# Editing an antibody Fv against bacterial large ribosomal subunit protein bL27

Target sequence: MAHKKAGGSGHNGRDSNPKYRGVKVADGQEVLPGGVIIRQCGTHFHPGEGTDIGRDYTIFAITQGVVKFQRVGKTGKRVVVLPKAN

Starting Fv, numbered sequentially along each chain: VH: EVQLVQSGAEVKKPGESLKISCKGSGYSFITKYIGWVRQMPGKGLEWMGDILPLVGISTYSEKFKVQVTISADKSISTAYLQWSSLKASDTAMYYCARFKNVKPGSPVFPMEYWGQGTLVTVSS VL: DIVMTQTPLSLSVTPGQPASISCRSSQSLVDSDGDTGLHWYLQKPGQSPQLLIYKASDRASGVPDRFSGSGSGTDFTLKISRVEAEDVGVYYCSQTYDVVVTFGQGTKVEIK

Predicted complex (target, then binder):
């Protein structure tokens, strides 16, 4: 499944299939504005600084920088885009 | 102030192509979804699809997926709805609308600002 | 697709009297964060639609407080506490819970 949720899957009824979602930009890698970082079903990762979330729960960069994955609390996960260090 | 200004009314024949436009101003165009909504004469509202210009990804209603193309030109803050071959049944009013970000990181997006509409008439 | 069903489809109201419109969805519109993807629009005669209520109960900017929305899950209500002449038009509920957006059939409100 590419960049949008079109409905219809190999499974009858419901549920997401994790094979069609996932992290598209690894921790520590650079991204440009508009770069897709995570495709997901529901909000497993939350957007943070330098990112935003789309109607299909895709997390994408809104600034140029380095992707960082963060743990938030006990079970939460967040992704940010931070400026490069000099 | 936020404005969505659509291209003018069109009178076309079946089989002709058409591209109508929706120009956004007064906000950061590329970071907001723009959707297209059809209203056939005397009928209700139908969502056709939308685009997030920053990412460049369009989502379509299954009904319209093979009939139209939704695109955007970020350099002129303009979204487009395009047919390769019009049918008489495409006669309708077409609205563009900008989705609202109700709070940071929320996936809930009502359509807050609407264009004035573009009337498309397709007849032989 | 999530089906949105409005009742009534038509409503004739004496000015100054209350009006109530129901919207029912084929599945819950409440996401895992507790946000409700149900919105109300008014299309006045000859005009574009305008947002009235979002997230079931939040009034859009500039919308008079005589408009209120309520409900949860699958059953939603729009109320106008005192209908005025400027309130005539067609009211639509809509959901954005799913990436595929759907609208109700519309409820035409007239003054009698």
């Amino acid at each position: 499944m590419a960049h949008k949720k079109a409905g219809g899957s190999g499974h009858n009824g419901r549920d997401s299939n994790p094979k069609y979602r996932g992290v598209k930009v690894a921790d520590g890698q650079e991204v440009l504005p508009g770069g897709v970082i995570i495709r997901q079903c529901g909000t497993h990762f939350h957007p943070g600084e330098g990112t935003d979330i789309g109607r299909d729960y895709t997390i994408f960069a809104i600034t140029q920088g380095v992707v960082k994955f963060q743990r938030v609390g006990k079970t939460g996960k967040r992704v940010v885009v931070l400026p490069k260090a000099n | 102030e936020v404005q969505l200004v659509q291209s003018g009314a069109e009178v076309k024949k079946p089989g002709e192509s058409l591209k109508i436009s929706c120009k956004g101003s007064g906000y950061s165009f590329i970071t907001k979804y723009i959707g297209w909504v059809r209203q056939m004469p005397g009928k209700g509202l139908e969502w056709m699809g939308d685009i997030l210009p920053l990412v460049g990804i369009s989502t379509y209603s299954e009904k319209f997926k093979v009939q139209v193309t939704i695109s955007a030109d970020k350099s002129i803050s303009t979204a487009y709805l395009q047919w390769s071959s019009l049918k008489a049944s495409d006669t309708a009013m077409y609205y563009c609308a900008r989705f609202k970000n109700v709070k940071p990181g929320s996936p809930v997006f009502p359509m807050e600002y609407w264009g004035q509409g573009t009337l498309v008439t397709v007849s032989s | 697709d999530i089906v949105m069903t409005q009742t009534p489809l038509s409503l004739s109201v004496t000015p100054g009297q209350p009006a109530s419109i129901s919207c029912r969805s084929s599945q819950s519109l409440v996401d895992s964060d507790g946000d409700t993807g149900l919105h109300w629009y008014l299309q006045k005669p000859g005009q574009s639609p305008q947002l009235l209520i979002y997230k079931a109960s939040d009034r859009a900017s500039g919308v008079p407080d005589r408009f209120s929305g309520s409900g949860s899950g699958t059953d939603f209500t729009l109320k106008i506490s005192r209908v005025e002449a400027e309130d005539v038009g067609v009211y639509y509920c809509s959901q954005t819970y799913d990436v595929v957006v759907t609208f109700g059939q519309g409820t035409k409100v007239e003054i009698k």

All structures and outcomes here are computed predictions, untested by experiment.

## Trial 1: lysine in place of heavy Asn101, alanine in place of heavy Pro107, glutamine in place of heavy Phe109

Q: Are these edits harmful or helpful?

A: Helpful, by prediction, and the result becomes the template, the best design so far. Heavy Asn101 only grazes target Asp52, whereas the longer, positive lysine forms a salt bridge with it and hydrogen-bonds to the target's Ile53 backbone. Heavy Ala107 keeps target Tyr57 and adds Arg55, against which heavy Gln109 packs as phenylalanine does. Light Ser32 gains a hydrogen bond to the target's Thr43 backbone. The charge pair is a plausible cause, though no edit is tested alone.

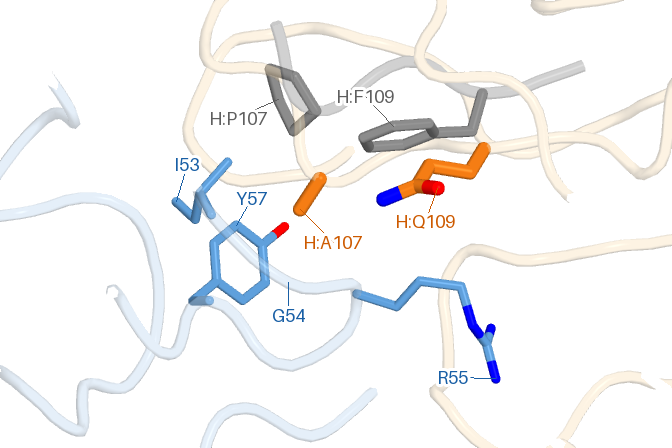
Alanine and glutamine in place of heavy Pro107 and Phe109, by target Arg55 and Tyr57, with old side chains gray, new ones orange and target residues blue. Each close-up shows one of several predicted models, with close polar atoms joined by dashes; the discussion ignores those that don't recur across predictions.

## Trial 2: glutamine in place of heavy Tyr33, tyrosine in place of light Asp98

Q: Is binding gained or reduced with this pair?

A: Neither; predicted binding is about the same, and the template stays. Heavy Gln33 keeps tyrosine's packing against target Arg55 and the hydrogen bond to its backbone, but loses target Gly54. Light Tyr98 gains packing against target Tyr57, so gains and losses may cancel.

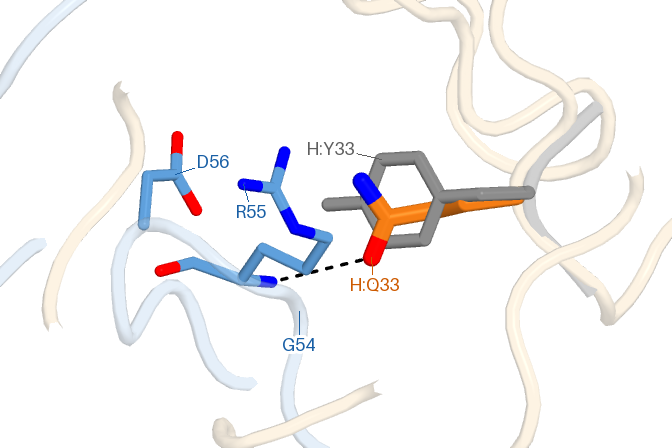
Glutamine in place of heavy Tyr33, by target Gly54 and Arg55.

## Trial 3: tyrosine in place of heavy Leu54, proline in place of heavy Gly105, tyrosine in place of heavy Ala107

Q: Would you expect these edits to loosen the binder's hold?

A: Yes, the predicted hold loosens greatly, and they are dropped. In the template, heavy Leu54 nestles against target Pro33, Gly34, Phe60 and Ile62. The edited binder cannot be placed reliably, so crowding by two large rings, or a loop stiffened by proline, remains a guess.

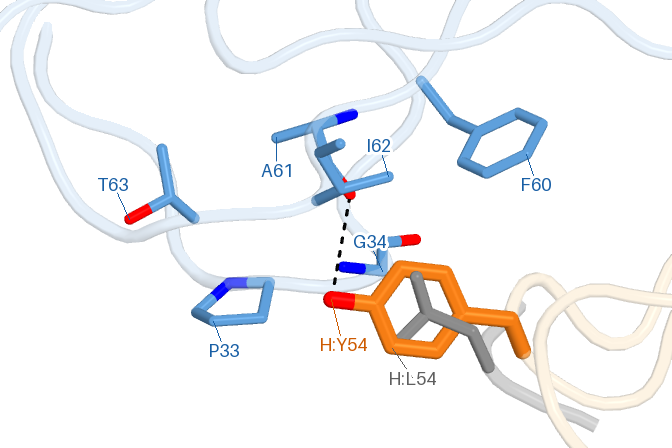
Tyrosine in place of heavy Leu54, by target Pro33, Phe60 and Ile62.

## Trial 4: glutamate in place of heavy Tyr33, threonine in place of heavy Val55, lysine in place of heavy Gln109

Q: Is this combination harmful or helpful?

A: Neither, the prediction suggests, so the template stands. Heavy Glu33 holds target Arg55 but loses Gly54, while heavy Thr55 keeps target Phe60 and adds Gly34. Heavy Lys109 gains a hydrogen bond to the target's Ile53 backbone as heavy Lys101 loses its own, perhaps an even trade. Light Ser32 also loses its bond.

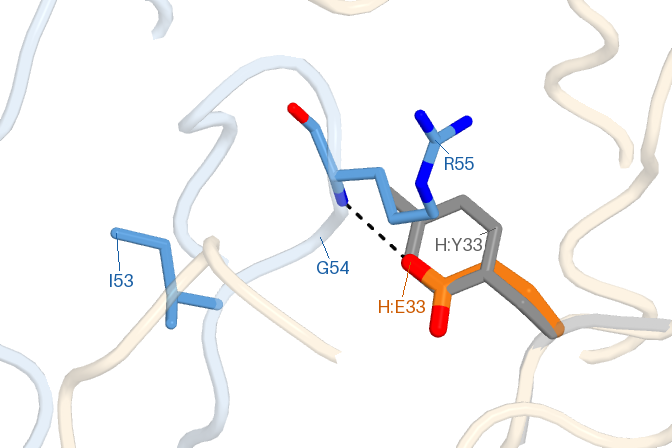
Glutamate in place of heavy Tyr33, by target Gly54 and Arg55, with the old binder overlaid on the new pose.

## Trial 5: phenylalanine in place of heavy Tyr33, lysine in place of light Asp33, proline in place of light Tyr97

Q: Is binding gained or reduced with these edits?

A: Sharply reduced, in the model, and none is kept. No reliable pose emerges to show why. Phenylalanine lacks the hydroxyl that presumably bonds heavy Tyr33 to the target's Arg55 backbone, but the light chain's reversed charge or new proline could equally be responsible.

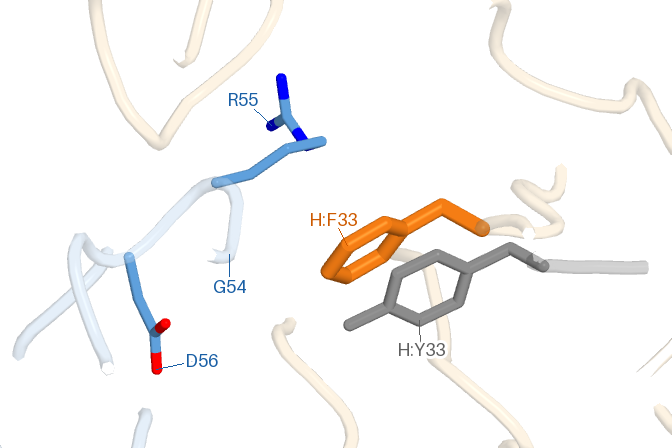
Phenylalanine in place of heavy Tyr33, by target Gly54 and Arg55.

## Trial 6: asparagine in place of heavy Leu52, tyrosine in place of heavy Leu54

Q: Would you expect this pair to loosen the hold?

A: Yes, the modelled hold loosens, so both leucines stay. Heavy Leu52 rests against target Phe60, which polar asparagine hardly reaches. Heavy Tyr54 retains leucine's partners and adds a hydrogen bond to the target's Ile62 backbone, while heavy Ala107 and light Ser32 each lose a contact. Lost nonpolar packing may outweigh the new bond.

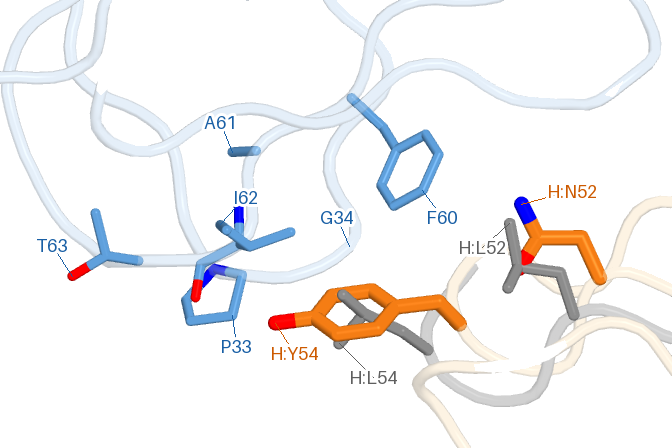
Asparagine and tyrosine in place of heavy Leu52 and Leu54, by target Phe60 and Ile62.

## Trial 7: glutamate in place of heavy Tyr33, isoleucine in place of light Val101

Q: Is this pair harmful or helpful?

A: Helpful, as computed, and both enter the template. Light Ile101, a carbon larger than valine, packs against target Arg55 where valine only brushes it. Heavy Glu33 preserves the packing and the bond to that arginine's backbone while bringing a complementary charge, though light Ser32 loses its bond. The same glutamate brings no net gain in trial 4, which hints at a role for isoleucine without isolating it.

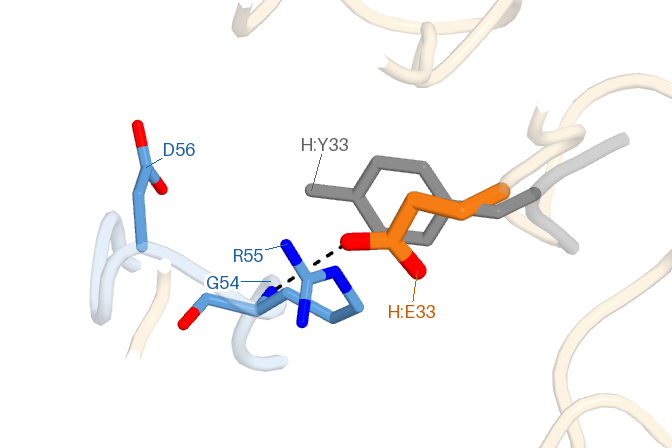
Glutamate in place of heavy Tyr33, by target Gly54, Arg55 and Asp56.

## Trial 8: tryptophan in place of heavy Ile57, glutamate in place of heavy Gln109

Q: Is binding gained or reduced with these two?

A: Greatly reduced, by prediction, and both are discarded. Tryptophan lies against target Val36, Arg39 and Thr58, an area isoleucine only skims. However, the pose moves, heavy Glu109 loses glutamine's contact with target Arg55, and heavy Lys101 loses its bond to target Ile53. The new packing may come at the expense of the central contacts.

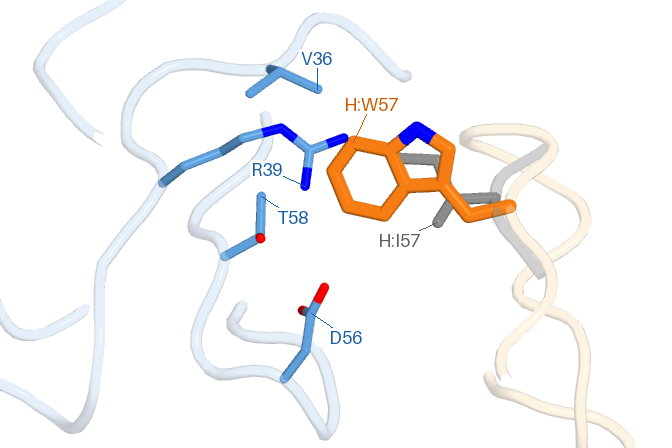
Tryptophan in place of heavy Ile57, by target Val36, Arg39 and Thr58.

## Trial 9: threonine in place of both heavy Leu54 and heavy Lys101

Q: Would you expect two threonines to loosen the hold?

A: Yes, the computed hold is far looser, and the template stays. Heavy Thr54 keeps target Gly34 and Phe60 but misses Pro33 and Ile62. Heavy Thr101 forfeits the salt bridge to target Asp52 and the bond to Ile53, and heavy Gln109 leaves target Arg55. Threonine may be too short at either site.

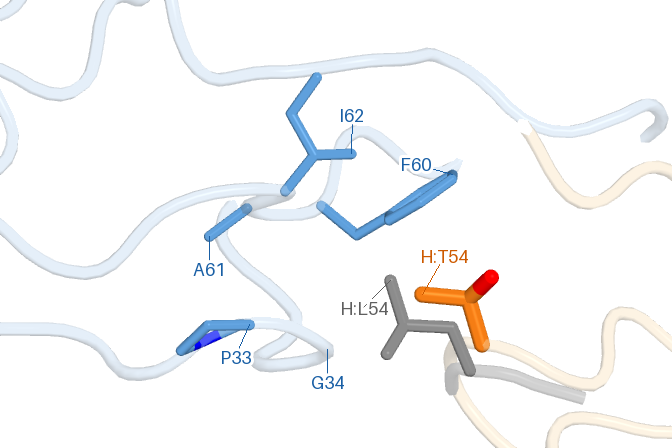
Threonine in place of heavy Leu54, by target Pro33, Phe60 and Ile62.

## Trial 10: glutamine in place of heavy Asp50, leucine in place of heavy Ala107, isoleucine in place of light Val99

Q: Are these edits harmful or helpful?

A: Very harmful, the model suggests, and none carries forward. Heavy Asp50's salt bridge to target Arg55 gives way to glutamine's hydrogen bond and packing. Heavy Leu107 trades target Arg55 for Ile53, while light Ile99 keeps valine's contacts. The binder resettles, gaining backbone hydrogen bonds but parting heavy Leu54 from target Ile62. The missing charge is one likely cost.

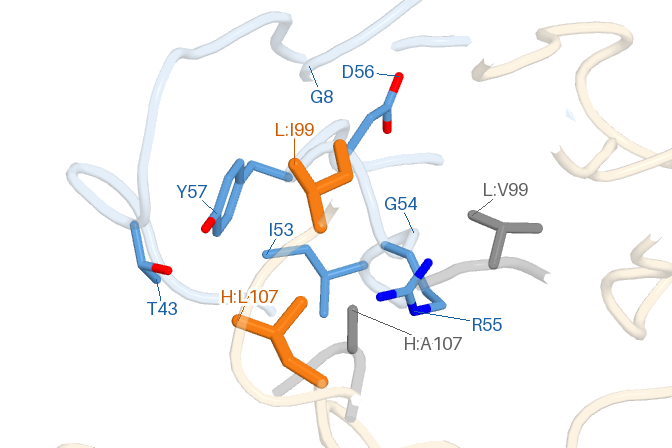
Leucine in place of heavy Ala107 and isoleucine in place of light Val99, by target Ile53, Arg55 and Tyr57.

## Trial 11: asparagine in place of heavy Thr59, lysine in place of heavy Gly105, serine in place of light Asp98

Q: Is binding gained or reduced with this set?

A: Neither; modelled binding is essentially unchanged, so the template stands. Where glycine makes only glancing contact, heavy Lys105 lies against target Pro47 and Gly48 and bonds to the target's Thr51 backbone. Heavy Asn59 and light Ser98 merely brush the target. The contacts do not explain why no benefit follows.

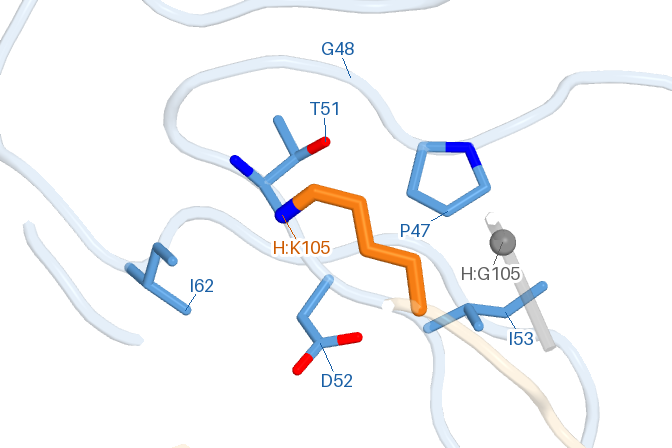
Lysine in place of heavy Gly105, by target Pro47, Gly48 and Thr51.

## Trial 12: threonine in place of heavy Phe99, histidine in place of light Asp33

Q: Would you expect these edits to loosen the hold?

A: Yes, severely in the prediction, and both are dropped. Heavy Phe99 packs against target Arg55, which threonine scarcely reaches. Aromatic rings suit arginine's flat, charged end, so this loss may outweigh light His33's new packing against target Thr43 and His46.

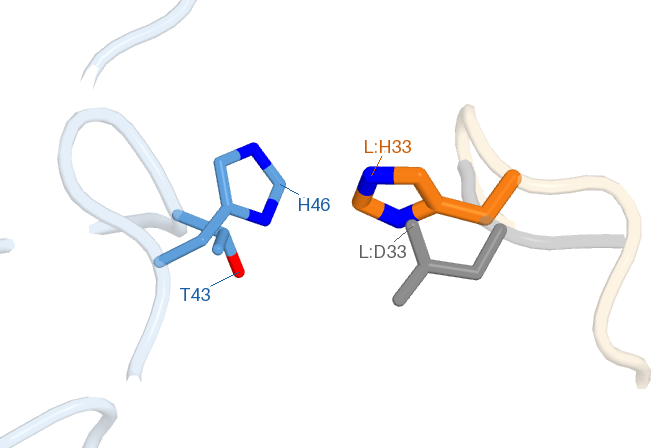
Histidine in place of light Asp33, by target Thr43 and His46.

## Trial 13: tyrosine in place of heavy Ile57, leucine in place of light Asp33

Q: Is this pair harmful or helpful?

A: Harmful, as modelled, so neither is kept. Like isoleucine, heavy Tyr57 only grazes target Arg39 and Asp56, and it loses a faint contact with Val36. Light Leu33 loses aspartate's slight touch on target His46. Such marginal changes leave the decline unexplained.

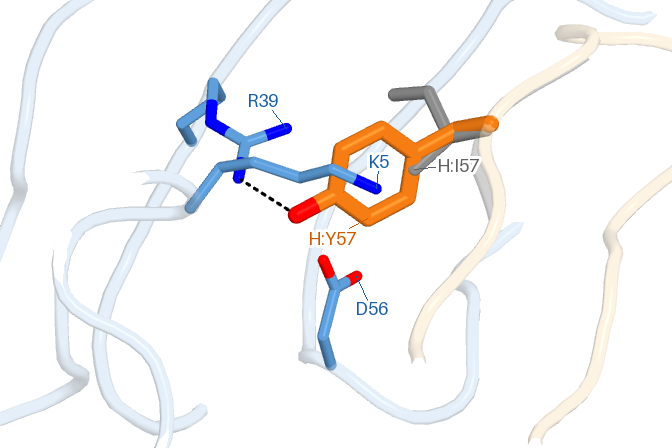
Tyrosine in place of heavy Ile57, by target Arg39 and Asp56, with the old binder overlaid on the new pose.

## Trial 14: arginine in place of heavy Leu52, methionine in place of heavy Phe99, tryptophan in place of light Tyr97

Q: Is binding gained or reduced with these three?

A: Predicted binding is much reduced, and the template stays. Heavy Arg52 leaves target Phe60 for Gly54, and the binder sits differently. Heavy Met99 still meets target Arg55, but without a ring, and light Trp97 remains peripheral. As in trials 6 and 12, losing the leucine or phenylalanine may be costly.

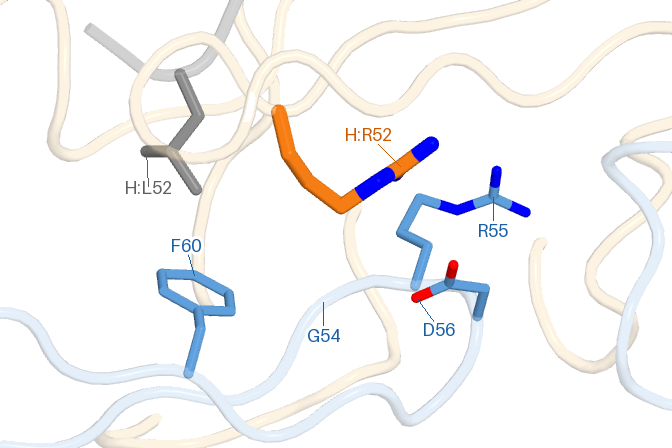
Arginine in place of heavy Leu52, by target Gly54 and Phe60.

## Trial 15: threonine in place of heavy Val55, tyrosine in place of heavy Pro110

Q: Would you expect this pair to loosen the hold?

A: No, the predicted hold tightens, and both join the template. Heavy Thr55, shaped like valine, keeps target Gly34 and Phe60. Neither residue at heavy 110 steadily touches the target. Elsewhere, heavy Ala107 gains target Ile53 and light Val99 loses target Asp56. The contacts offer no clear cause, though replacing proline may let its loop settle differently.

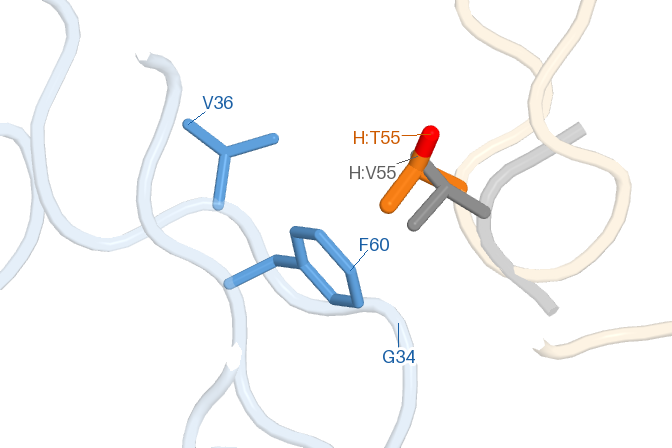
Threonine in place of heavy Val55, by target Gly34, Val36 and Phe60.

## Trial 16: aspartate in place of heavy Glu33, glutamine in place of both heavy Leu54 and light Ile101

Q: Are these edits harmful or helpful?

A: Very harmful, by prediction, and all are discarded. The shorter heavy Asp33 loses the bond to the target's Arg55 backbone, and light Gln101 only skims that arginine. Polar heavy Gln54 gives up target Pro33 and Ile62, and the pose changes. Any of these losses could contribute.

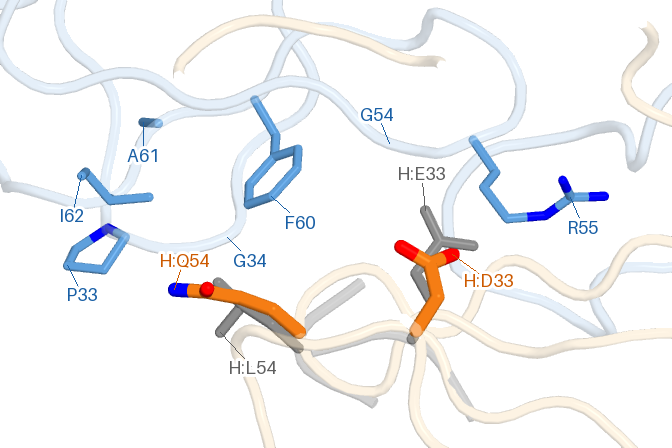
Aspartate and glutamine in place of heavy Glu33 and Leu54, by target Arg55 and Phe60, with the old binder overlaid on the new pose.

## What this target wants from a binder

The best design combines the edits of trials 1, 7 and 15 and is predicted to bind far better than the start.

Final sequence: VH: EVQLVQSGAEVKKPGESLKISCKGSGYSFITKEIGWVRQMPGKGLEWMGDILPLTGISTYSEKFKVQVTISADKSISTAYLQWSSLKASDTAMYYCARFKKVKPGSAVQYMEYWGQGTLVTVSS VL: DIVMTQTPLSLSVTPGQPASISCRSSQSLVDSDGDTGLHWYLQKPGQSPQLLIYKASDRASGVPDRFSGSGSGTDFTLKISRVEAEDVGVYYCSQTYDVVITFGQGTKVEIK

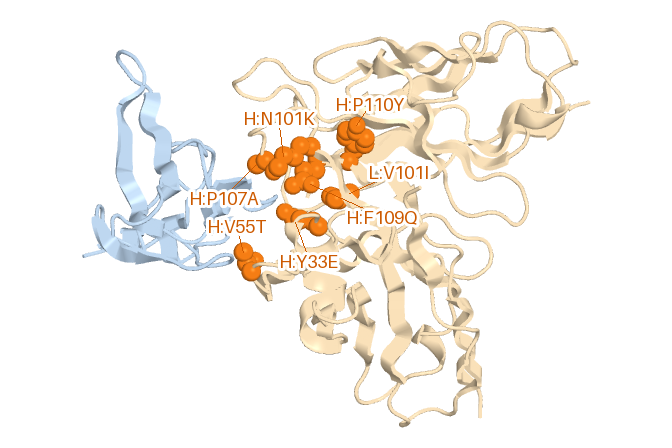
The final complex, target pale blue and binder pale orange, with side chains that differ from the start as orange spheres.

Because the edits come in groups, preferences at single positions are inferences. The predictions favor surrounding target Arg55 with acidic heavy Asp50 and Glu33, aromatic heavy Phe99, packing from heavy Gln109 and light Ile101, and hydrogen bonds from the backbones of light Asp98 and Val99.

They also favor nonpolar leucines at heavy 52 and 54, with a small branched residue at heavy 55, over the patch formed by target Pro33, Gly34, Phe60 and Ile62. A long, positive heavy Lys101 suits target Asp52, and a small heavy Ala107 fits against target Ile53 and Tyr57.

The predictions argue against neutralizing heavy Asp50, removing the ring at heavy 99, making either leucine polar or enlarging heavy 107. Extra contacts at the rim do not appear to repay losses at the center.